# Minibinder design against a PqqD family protein

Target, a PqqD family protein or one domain of it: MVSPQFYTTRSNHSHGSTLGNSLDANASGMDLDGILSGDTMEELAGIEHHPLVNQYPCRTPVWWARTGDVHKDPNLRGVSGRRIVLRIPKQFGRIEGKIASILRAPRELRRPLDGMNSMLWELADGSRTFGEICQVMNEMFRETIAPVMQRTAAAIQQMMNNNLMLVIEEPLLGRWFIGPGKTPEHQVLDELPDDHAYDWSLMENETP

Starting binder, 70 residues: MSKEEEIEKGKKMFERLIKEFGEDEKDIKEVKKLYKKFEDEDDPSKKSLLGKQIYLLGKIYLYIKKQQKQ

A model of the two together, with the target as the first chain:
């Protein structure tokens, strides 16, 4: 009986070959109901029984920025479809912090997120359920994120283990805005070089 | 960070939220629910995880307060 590779690495590494490029910013204006009725139903089968389905993944206060071009645009509030970089302060002991200061060692860890984790980061602002996030992730990444419920939950759990995300029972409903480029209170980050490629300008739908 | 440190951070964060928001504030309802579970939890590993959740969620509510009331 052979089962070790069943469902394991159905990676679609042929980038752009089946879907081509993102066609335009209004591609999400296509018949979303038609998309959700077919392949989405199969990939989301059983979502109503998932323990997280009605809970709200929410990123924690962390400095973050957008970088690079739009790769996938779901046309959603606060979701650019660009790559995300995080800057996380290193946690030093009293002596280690003094040594690092004397040596001018970096006081932060920079974590560029891949395309799927970047989308998850932007979606997870406390306003969307896990179920809603899975629908968007499945639409945007198709076979690349299959099985979407397991892959998305694993990514959320990894971020929770790193104190980057939590899951809440009540939505924040747009009250939560940790915009790009903001250093959380009481954190110290290094100075950015003049030639950095980070963009923390607000999207039109992120301004009051 | 030890489990005991995470538990203590959760307690201190909750105390700060009560001070900053007031005991009856609806905006911290979710943290109050977590704190009740936290108080009732006897398993140090689970209590430590609840403490971490309280701490992180408290930071979020402090940001919300800062943005909305400024």
């Amino acid at each position: 009986m052979v089962s070790p590779q069943f469902y394991t690495t159905r990676s679609n590494h042929s980038h752009g070959s089946t879907l081509g490029n993102s066609l335009d910013a209004n591609a999400s204006g296509m018949d979303l109901d038609g998309i959700l009725s077919g392949d989405t139903m199969e990939e989301l089968a059983g979502i109503e029984h998932h323990p997280l389905v009605n809970q709200y993944p929410c990123r924690t206060p962390v400095w973050w920025a957008r970088t690079g071009d739009v790769h996938k645009d779901p046309n959603l509030r606060g979701v650019s479809g660009r790559r995300i970089v995080l800057r996380i302060p290193k946690q030093f002991g009293r002596i280690e912090g003094k040594i690092a200061s004397i040596l001018r060692a970096p006081r932060e860890l920079r974590r560029p997120l891949d395309g799927m984790n970047s989308m998850l980061w932007e979606l997870a602002d406390g306003s969307r359920t896990f179920g809603e996030i899975c629908q968007v992730m499945n639409e945007m990444f198709r076979e690349t994120i299959a099985p979407v419920m397991q892959r998305t939950a694993a990514a959320i759990q990894q971020m929770m283990n790193n104190n980057l995300m939590l899951v809440i029972e009540e939505p924040l409903l747009g009250r939560w805005f940790i915009g790009p480029g903001k250093t959380p209170e009481h954190q110290v980050l290094d100075e950015l070089p003049d030639d950095h490629a980070y963009d923390w300008s607000l999207m039109e739908n992120e301004t009051p | 960070m030890s489990k005991e440190e995470e538990i203590e951070k959760g307690k201190k964060m909750f105390e700060r939220l009560i001070k900053e928001f007031g005991e009856d504030e609806k905006d911290i309802k979710e943290v109050k629910k977590l704190y009740k579970k936290f108080e009732d939890e006897d398993d140090p590993s689970k209590k430590s995880l609840l403490g971490k959740q309280i701490y992180l969620l408290g930071k979020i509510y402090l940001y919300i307060k800062k943005q909305q009331k400024q």

The target site combines strand residues (Cys58, Arg59, Leu166 to Ile168) with loops carrying Pro61, acidic Glu169, Glu170 and Glu185, and nonpolar Leu172 and Trp176. The binder meets it mainly through helices 2 and 3. All structures are computer models, and all binding effects are predicted from them rather than measured.

Changes always refer to the binder, and the residues they contact belong to the target. Each variant is built on the baseline, the best design so far.

## 1. I64V/Q67A/Q68H

On helix 3, Ile64 packs against Arg175 and Trp176, Gln67 hydrogen-bonds to the Phe177 backbone, and Gln68 grazes Arg175. The prediction is a loss in affinity. The binder shifts, Val64 keeps only Trp176, and the other two make no lasting contact. Reduced packing and the missing hydrogen bond may both contribute.

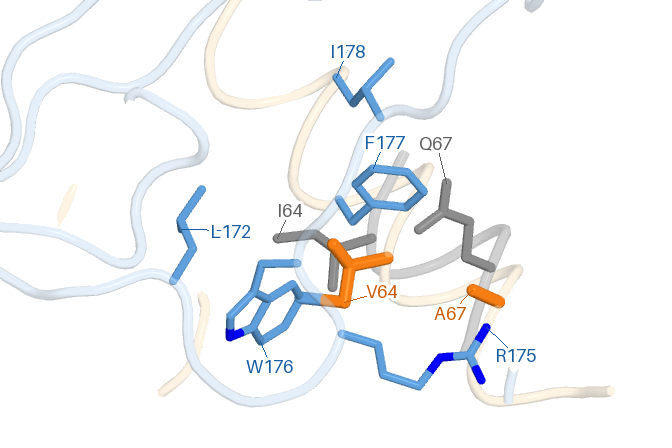
I64V/Q67A near target Arg175, Trp176 and Phe177, with old side chains gray, new ones orange and target residues blue. Dashes in these pictures mark polar contacts in a single prediction; the text counts only contacts that most of the models share.

## 2. E30R/Q53F/I60L

Glu30 on helix 2 packs against Ile168 and Glu169 and bonds to the Glu169 backbone, despite the nearby negative charges. On helix 3, Gln53 brushes Leu166, while Ile60 contacts Pro61 and Trp176. Predicted binding deteriorates sharply. No reliable binding mode emerges, leaving the cause unclear.

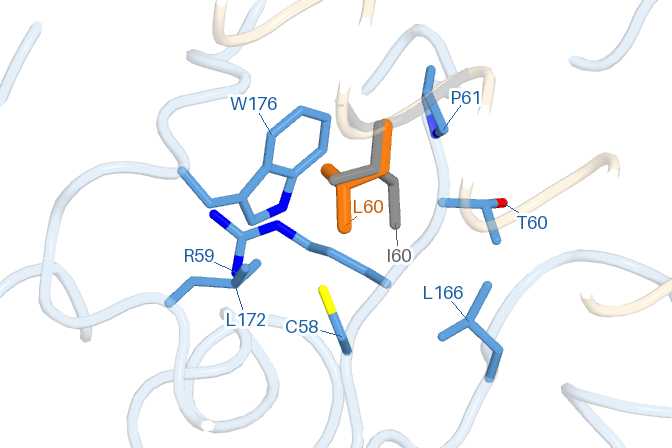
I60L with target Pro61, Leu166 and Trp176.

## 3. D27Y/E30R/Q53F

Asp27 on helix 2 forms a salt bridge with Arg175, Glu30 lies against Glu169, and Gln53 skims Leu166. This variant will presumably bind much more weakly than the baseline. Its placement is uncertain, and suspicion falls on E30R or Q53F, both shared with variant 2.

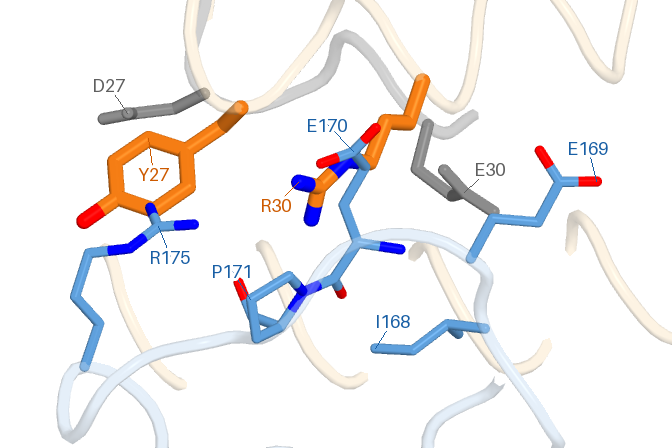
E30R/D27Y with target Glu169, Glu170 and Arg175.

## 4. D27E/E30A/K33F

Along helix 2, Asp27 pairs with Arg175, Glu30 bonds to the Glu169 backbone, and Lys33 pairs with Glu170. Affinity probably falls. Glu27 finds no stable partner, Ala30 packs against Glu170 and Phe33 against Glu169. Nonpolar contact seems a poor substitute for salt bridges and hydrogen bonding here.

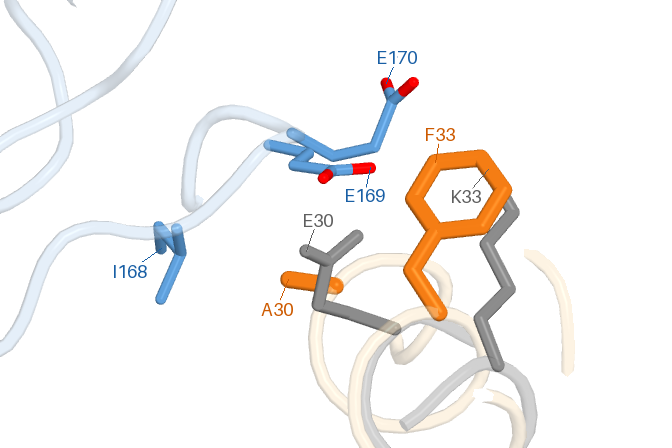
E30A/K33F with target Ile168, Glu169 and Glu170.

## 5. R16T/K33Y/Q67A

Arg16 on helix 1 just reaches Glu185, Lys33 pairs with Glu170, and Gln67 bonds to the Phe177 backbone. Modelled binding worsens greatly, with no dependable arrangement of the complex. Removing two positive charges near glutamates, along with a hydrogen bond, is a plausible cause.

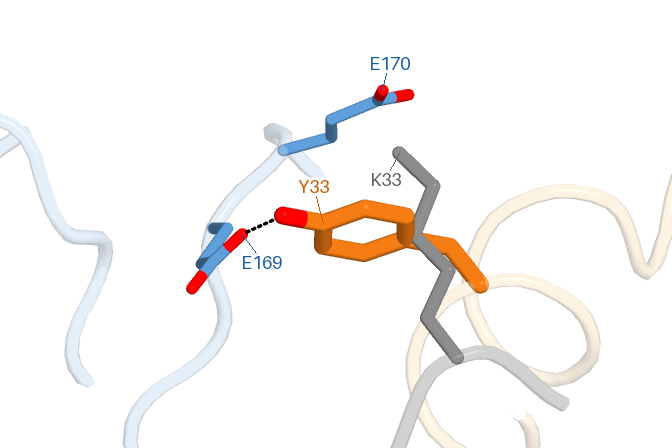
K33Y with target Glu169 and Glu170.

## 6. K26E/E30R/K65Y

Lys26 (helix 2) and Lys65 (helix 3) have no lasting partners, while Glu30 sits beside Glu169 and Glu170. The variant is expected to bind more strongly and becomes the baseline.

Arg30 packs against Glu170, Tyr65 grazes Arg175, and Glu26 stays free. Relieving repulsion from the acidic loop may outweigh Arg30's proximity to Arg175 and the loss of Lys33's salt bridge, though no change is isolated. E30R is evidently tolerable, which points to Q53F in variants 2 and 3.

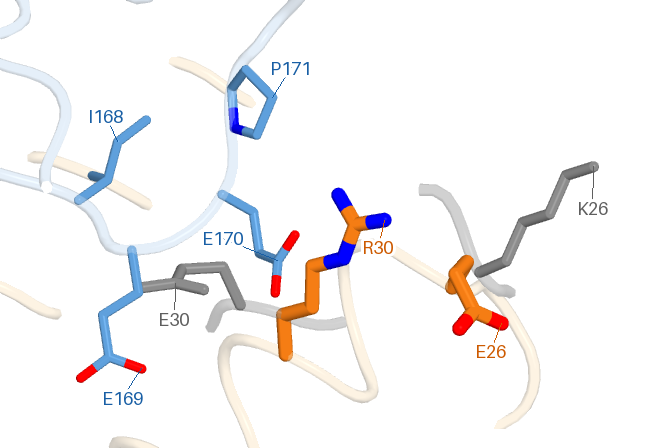
E30R/K26E with target Glu169, Glu170 and Pro171.

## 7. D27Y/Q53F/K59R

Asp27 pairs with Arg175, Gln53 lightly touches Met160, Leu166 and Val167, and Lys59 on helix 3 rests on Pro61. A large loss in affinity is likely. The model cannot place the binder with confidence, and Q53F is again the common factor, perhaps because its ring crowds the strand.

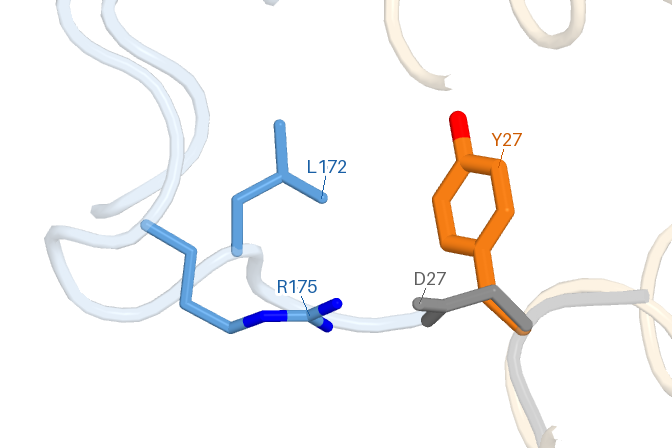
D27Y with target Leu172 and Arg175.

## 8. P44I/I60L/Y63E

On helix 3, Pro44 has no stable contact and Ile60 meets Pro61 and Trp176. Tyr63 packs against Pro61, Trp176, Ile178, Pro184 and Glu185, and bonds to the Glu185 backbone. Computed binding deteriorates.

Ile44 stays free and Leu60 adds Cys58, but Glu63 keeps only Pro61 and Ile178 and brings its charge near Glu185. Binder Lys59 loses Pro61, and Lys66 its salt bridge to Glu185. These losses may together explain the decline.

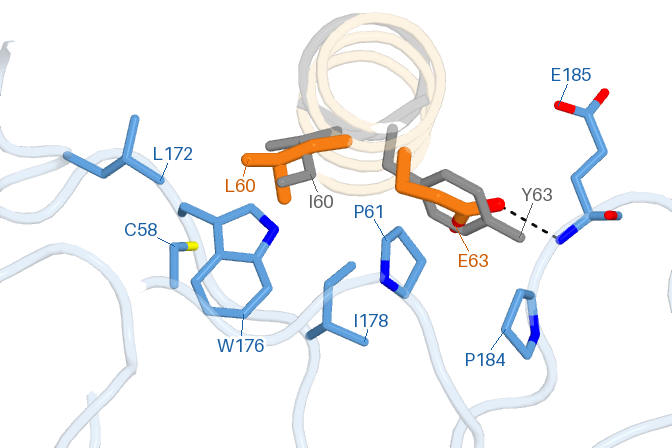
Y63E/I60L with target Pro61, Trp176, Ile178 and Glu185.

## 9. R30E/K59E/Y65K

Arg30 lies against Glu170, Lys59 against Pro61, and Tyr65 at the edge of Arg175. Binding will presumably be weaker than the baseline's. Glu30 bonds to the backbone of Glu169 and Glu170, Glu59 retains Pro61, and Lys65 loses contact. Adding negative charge against an acidic site may cost more than the hydrogen bonds return.

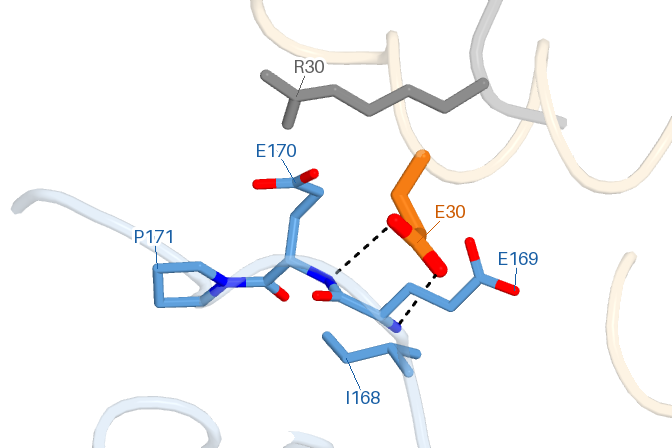
R30E with target Ile168, Glu169 and Glu170.

## 10. R16H/R30F/Q53H

Arg16 brushes His186, Arg30 packs against Glu170, and Gln53 skims Met160, Leu166 and Val167. Affinity probably drops steeply. His16 loses contact, Phe30 stays on Glu170, and His53 packs against Leu166 and bonds to the Val167 backbone. These contacts hardly explain so large a drop, though losing both arginines could matter.

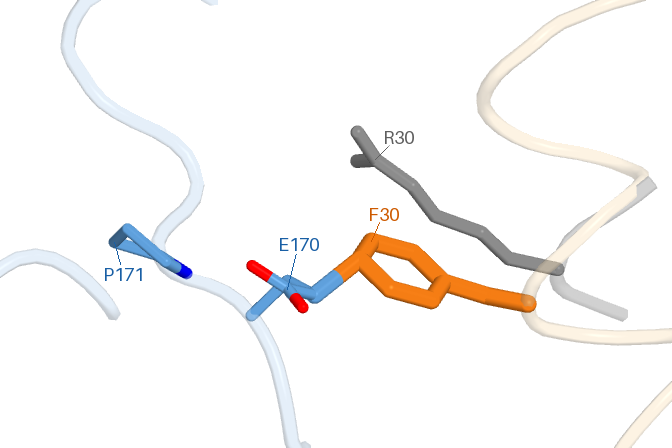
R30F with target Glu170 and Pro171.

## 11. L56F/L57F/K59E

On helix 3, Leu56 sits against Thr60, Asn163 and Leu166, Leu57 against Leu166, and Lys59 against Pro61. Predicted binding declines severely, and no convincing complex forms. Two aromatic rings may be too bulky for the surface around Leu166.

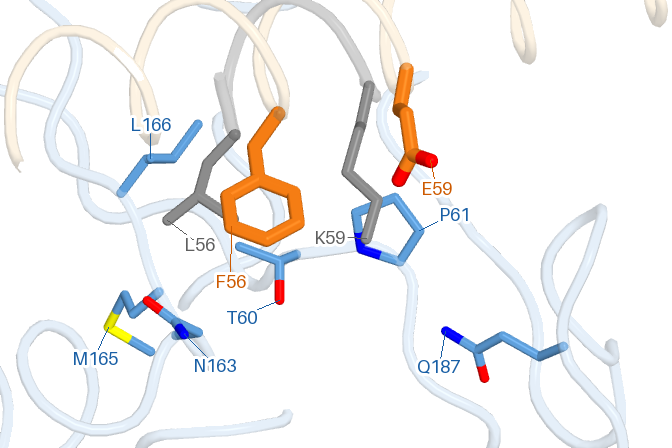
L56F/K59E with target Thr60, Pro61, Asn163 and Leu166.

## 12. K37R/L56M/Y61R

Lys37 on helix 2 pairs with Glu169. On helix 3, Leu56 contacts Thr60, Asn163 and Leu166, and Tyr61 grazes Leu172. The variant is expected to bind far more weakly. Its position is unresolved, but methionine may fit less well than leucine, and arginine may suit the nonpolar Leu172 poorly.

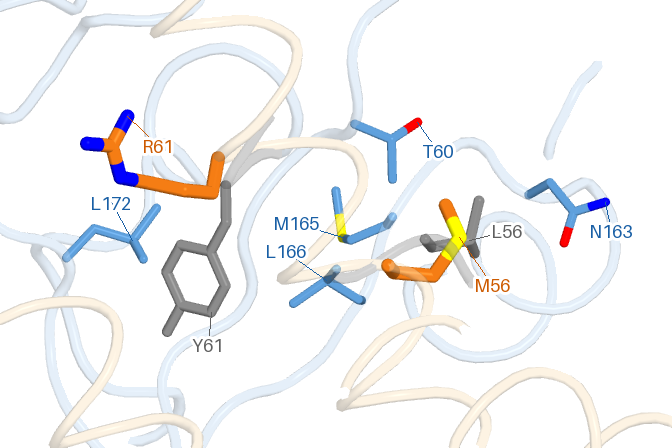
L56M/Y61R with target Thr60, Leu166 and Leu172.

## 13. D27Y/K33R/Y63E

Asp27 pairs with Arg175, Lys33 now lacks a stable partner, and Tyr63 lies across Pro61, Trp176, Ile178, Pro184 and Glu185. The prediction is a gain in affinity, making this the baseline.

Tyr27 packs against Leu172 and Leu173 and bonds to the Leu173 backbone. Arg33 forms a salt bridge with Glu170, and binder Arg16 gains one with Glu185. Glu63 keeps Pro61 and the hydrogen bond to the Glu185 backbone. Since Y63E also appears in variant 8, the gain more plausibly comes from Tyr27 and Arg33, which suit the loop's nonpolar and acidic parts respectively.

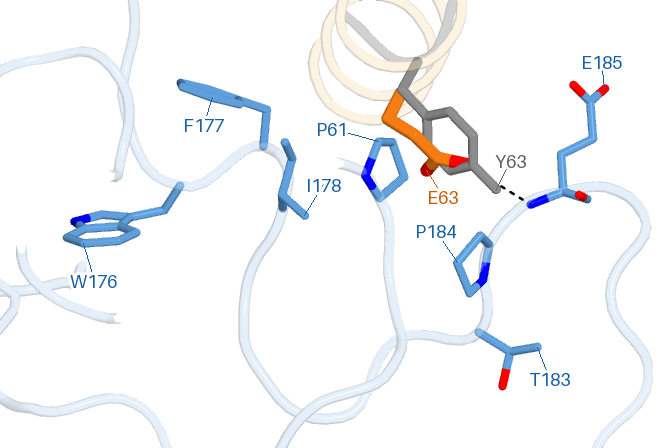
Y63E with target Pro61, Trp176, Pro184 and Glu185.

## 14. K9Q/Q53F/Q67E

Lys9 on helix 1 has no lasting contact, Gln53 brushes Val167, and Gln67 packs against Phe177 and bonds to its backbone. Modelled binding deteriorates heavily, without a trustworthy binding mode. Q53F remains suspect, and Glu67 also gives up glutamine's hydrogen-bond donor.

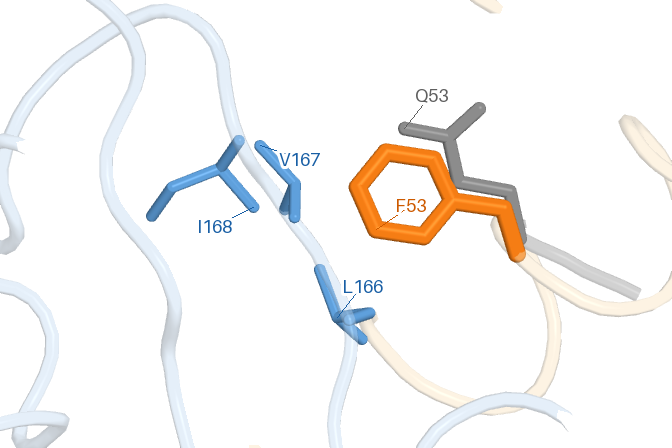
Q53F with target Leu166, Val167 and Ile168.

## 15. E41T/Q53F/I60L

Glu41, in a binder loop, has no stable partner, and Gln53 skims Val167. Ile60 now nestles among Thr60, Pro61, Leu166, Leu172 and Ile178. Binding will presumably be far weaker. As with every Q53F variant, the placement is unreliable, so the separate effect of I60L is unknown.

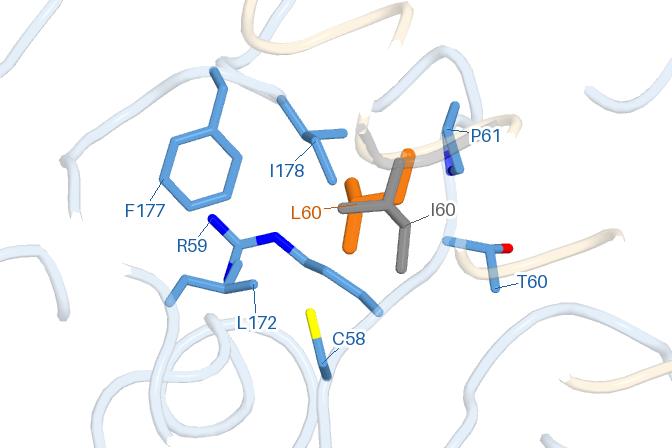
I60L with target Thr60, Pro61, Leu172 and Ile178.

## 16. L56F/L57I/E63K

Leu56 contacts Thr60, Asn163 and Leu166, while Leu57 grazes Leu166 and Ile168. Glu63 rests on Pro61 and bonds to the Glu185 backbone. A major loss in affinity is likely. The model finds no settled complex, and L56F, shared with variant 11, is a reasonable suspect.

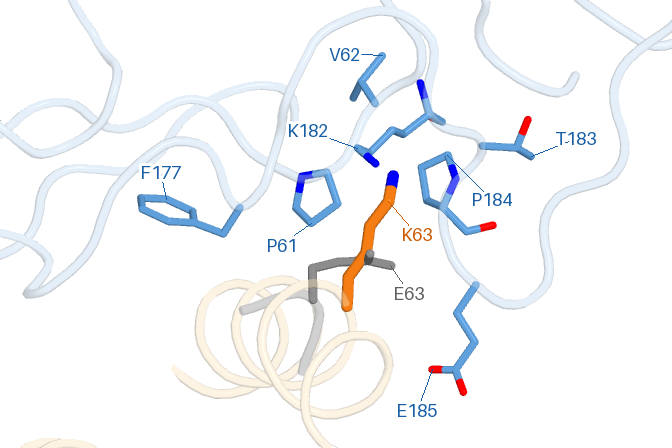
E63K with target Pro61, Pro184 and Glu185.

## 17. K52S/L56H/K66H

On helix 3, Lys52 hydrogen-bonds to Asn163, Leu56 contacts Thr60, Asn163 and Leu166, and Lys66 just reaches Glu185. Computed binding worsens sharply. His56 bonds to Asn163 and His66 to Glu185, but Ser52 loses contact and His56 no longer packs against Leu166. The new polar bonds apparently cannot make up for these losses.

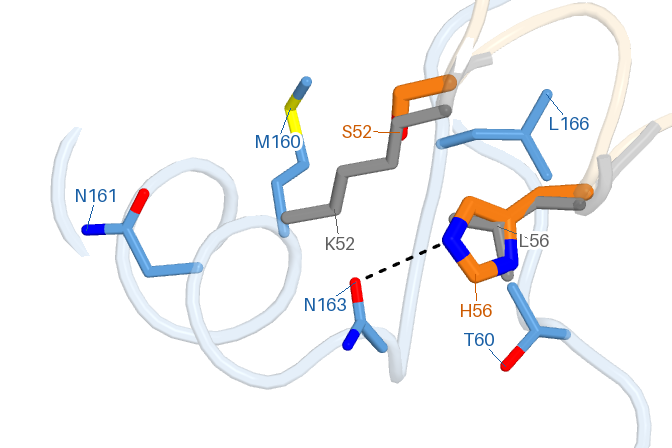
L56H/K52S with target Thr60, Asn163 and Leu166.

## Final design

Variant 13 is best overall, carrying K26E/D27Y/E30R/K33R/Y63E/K65Y. Its modelled interface is confident, and it is predicted to bind far better than the start.

Final sequence: MSKEEEIEKGKKMFERLIKEFGEDEEYIKRVKRLYKKFEDEDDPSKKSLLGKQIYLLGKIYLEIYKQQKQ

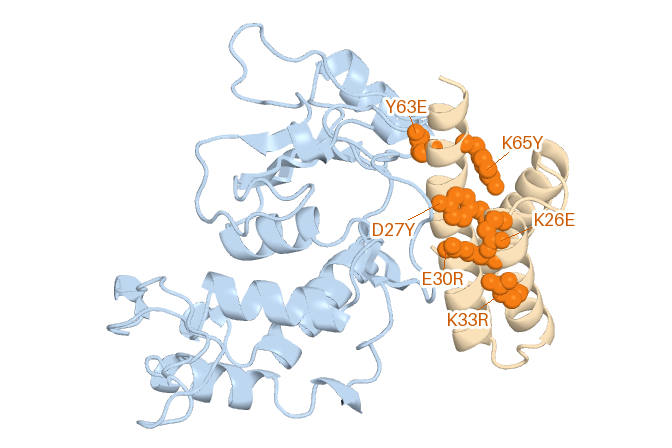
The final complex, with the target pale blue, the binder pale orange and side chains that differ from the start as orange spheres.

## What the target wants

Because changes come in groups, preferences at single positions are inferences. On binder helix 2, the predictions favor positive side chains facing the acidic loop: Arg30 and Arg33 at Glu170, and Lys37 at Glu169. An aromatic Tyr27 covers Leu172 and Leu173. On helix 1, Arg16 supplies a partner for Glu185.

On helix 3, they favor keeping aliphatic Leu56, Ile60 and Ile64 over the surface formed by Pro61, Leu166, Leu172 and Phe177. Around them, Lys52 bonds to Asn163, Lys59 rests on Pro61, and Gln67 bonds to the Phe177 backbone. Position 63 can hold tyrosine or glutamate, either able to reach the Glu185 backbone.

The predictions argue against rings at binder position 53, especially phenylalanine, against replacing Leu56, and against stripping positive charge from positions 30 and 33.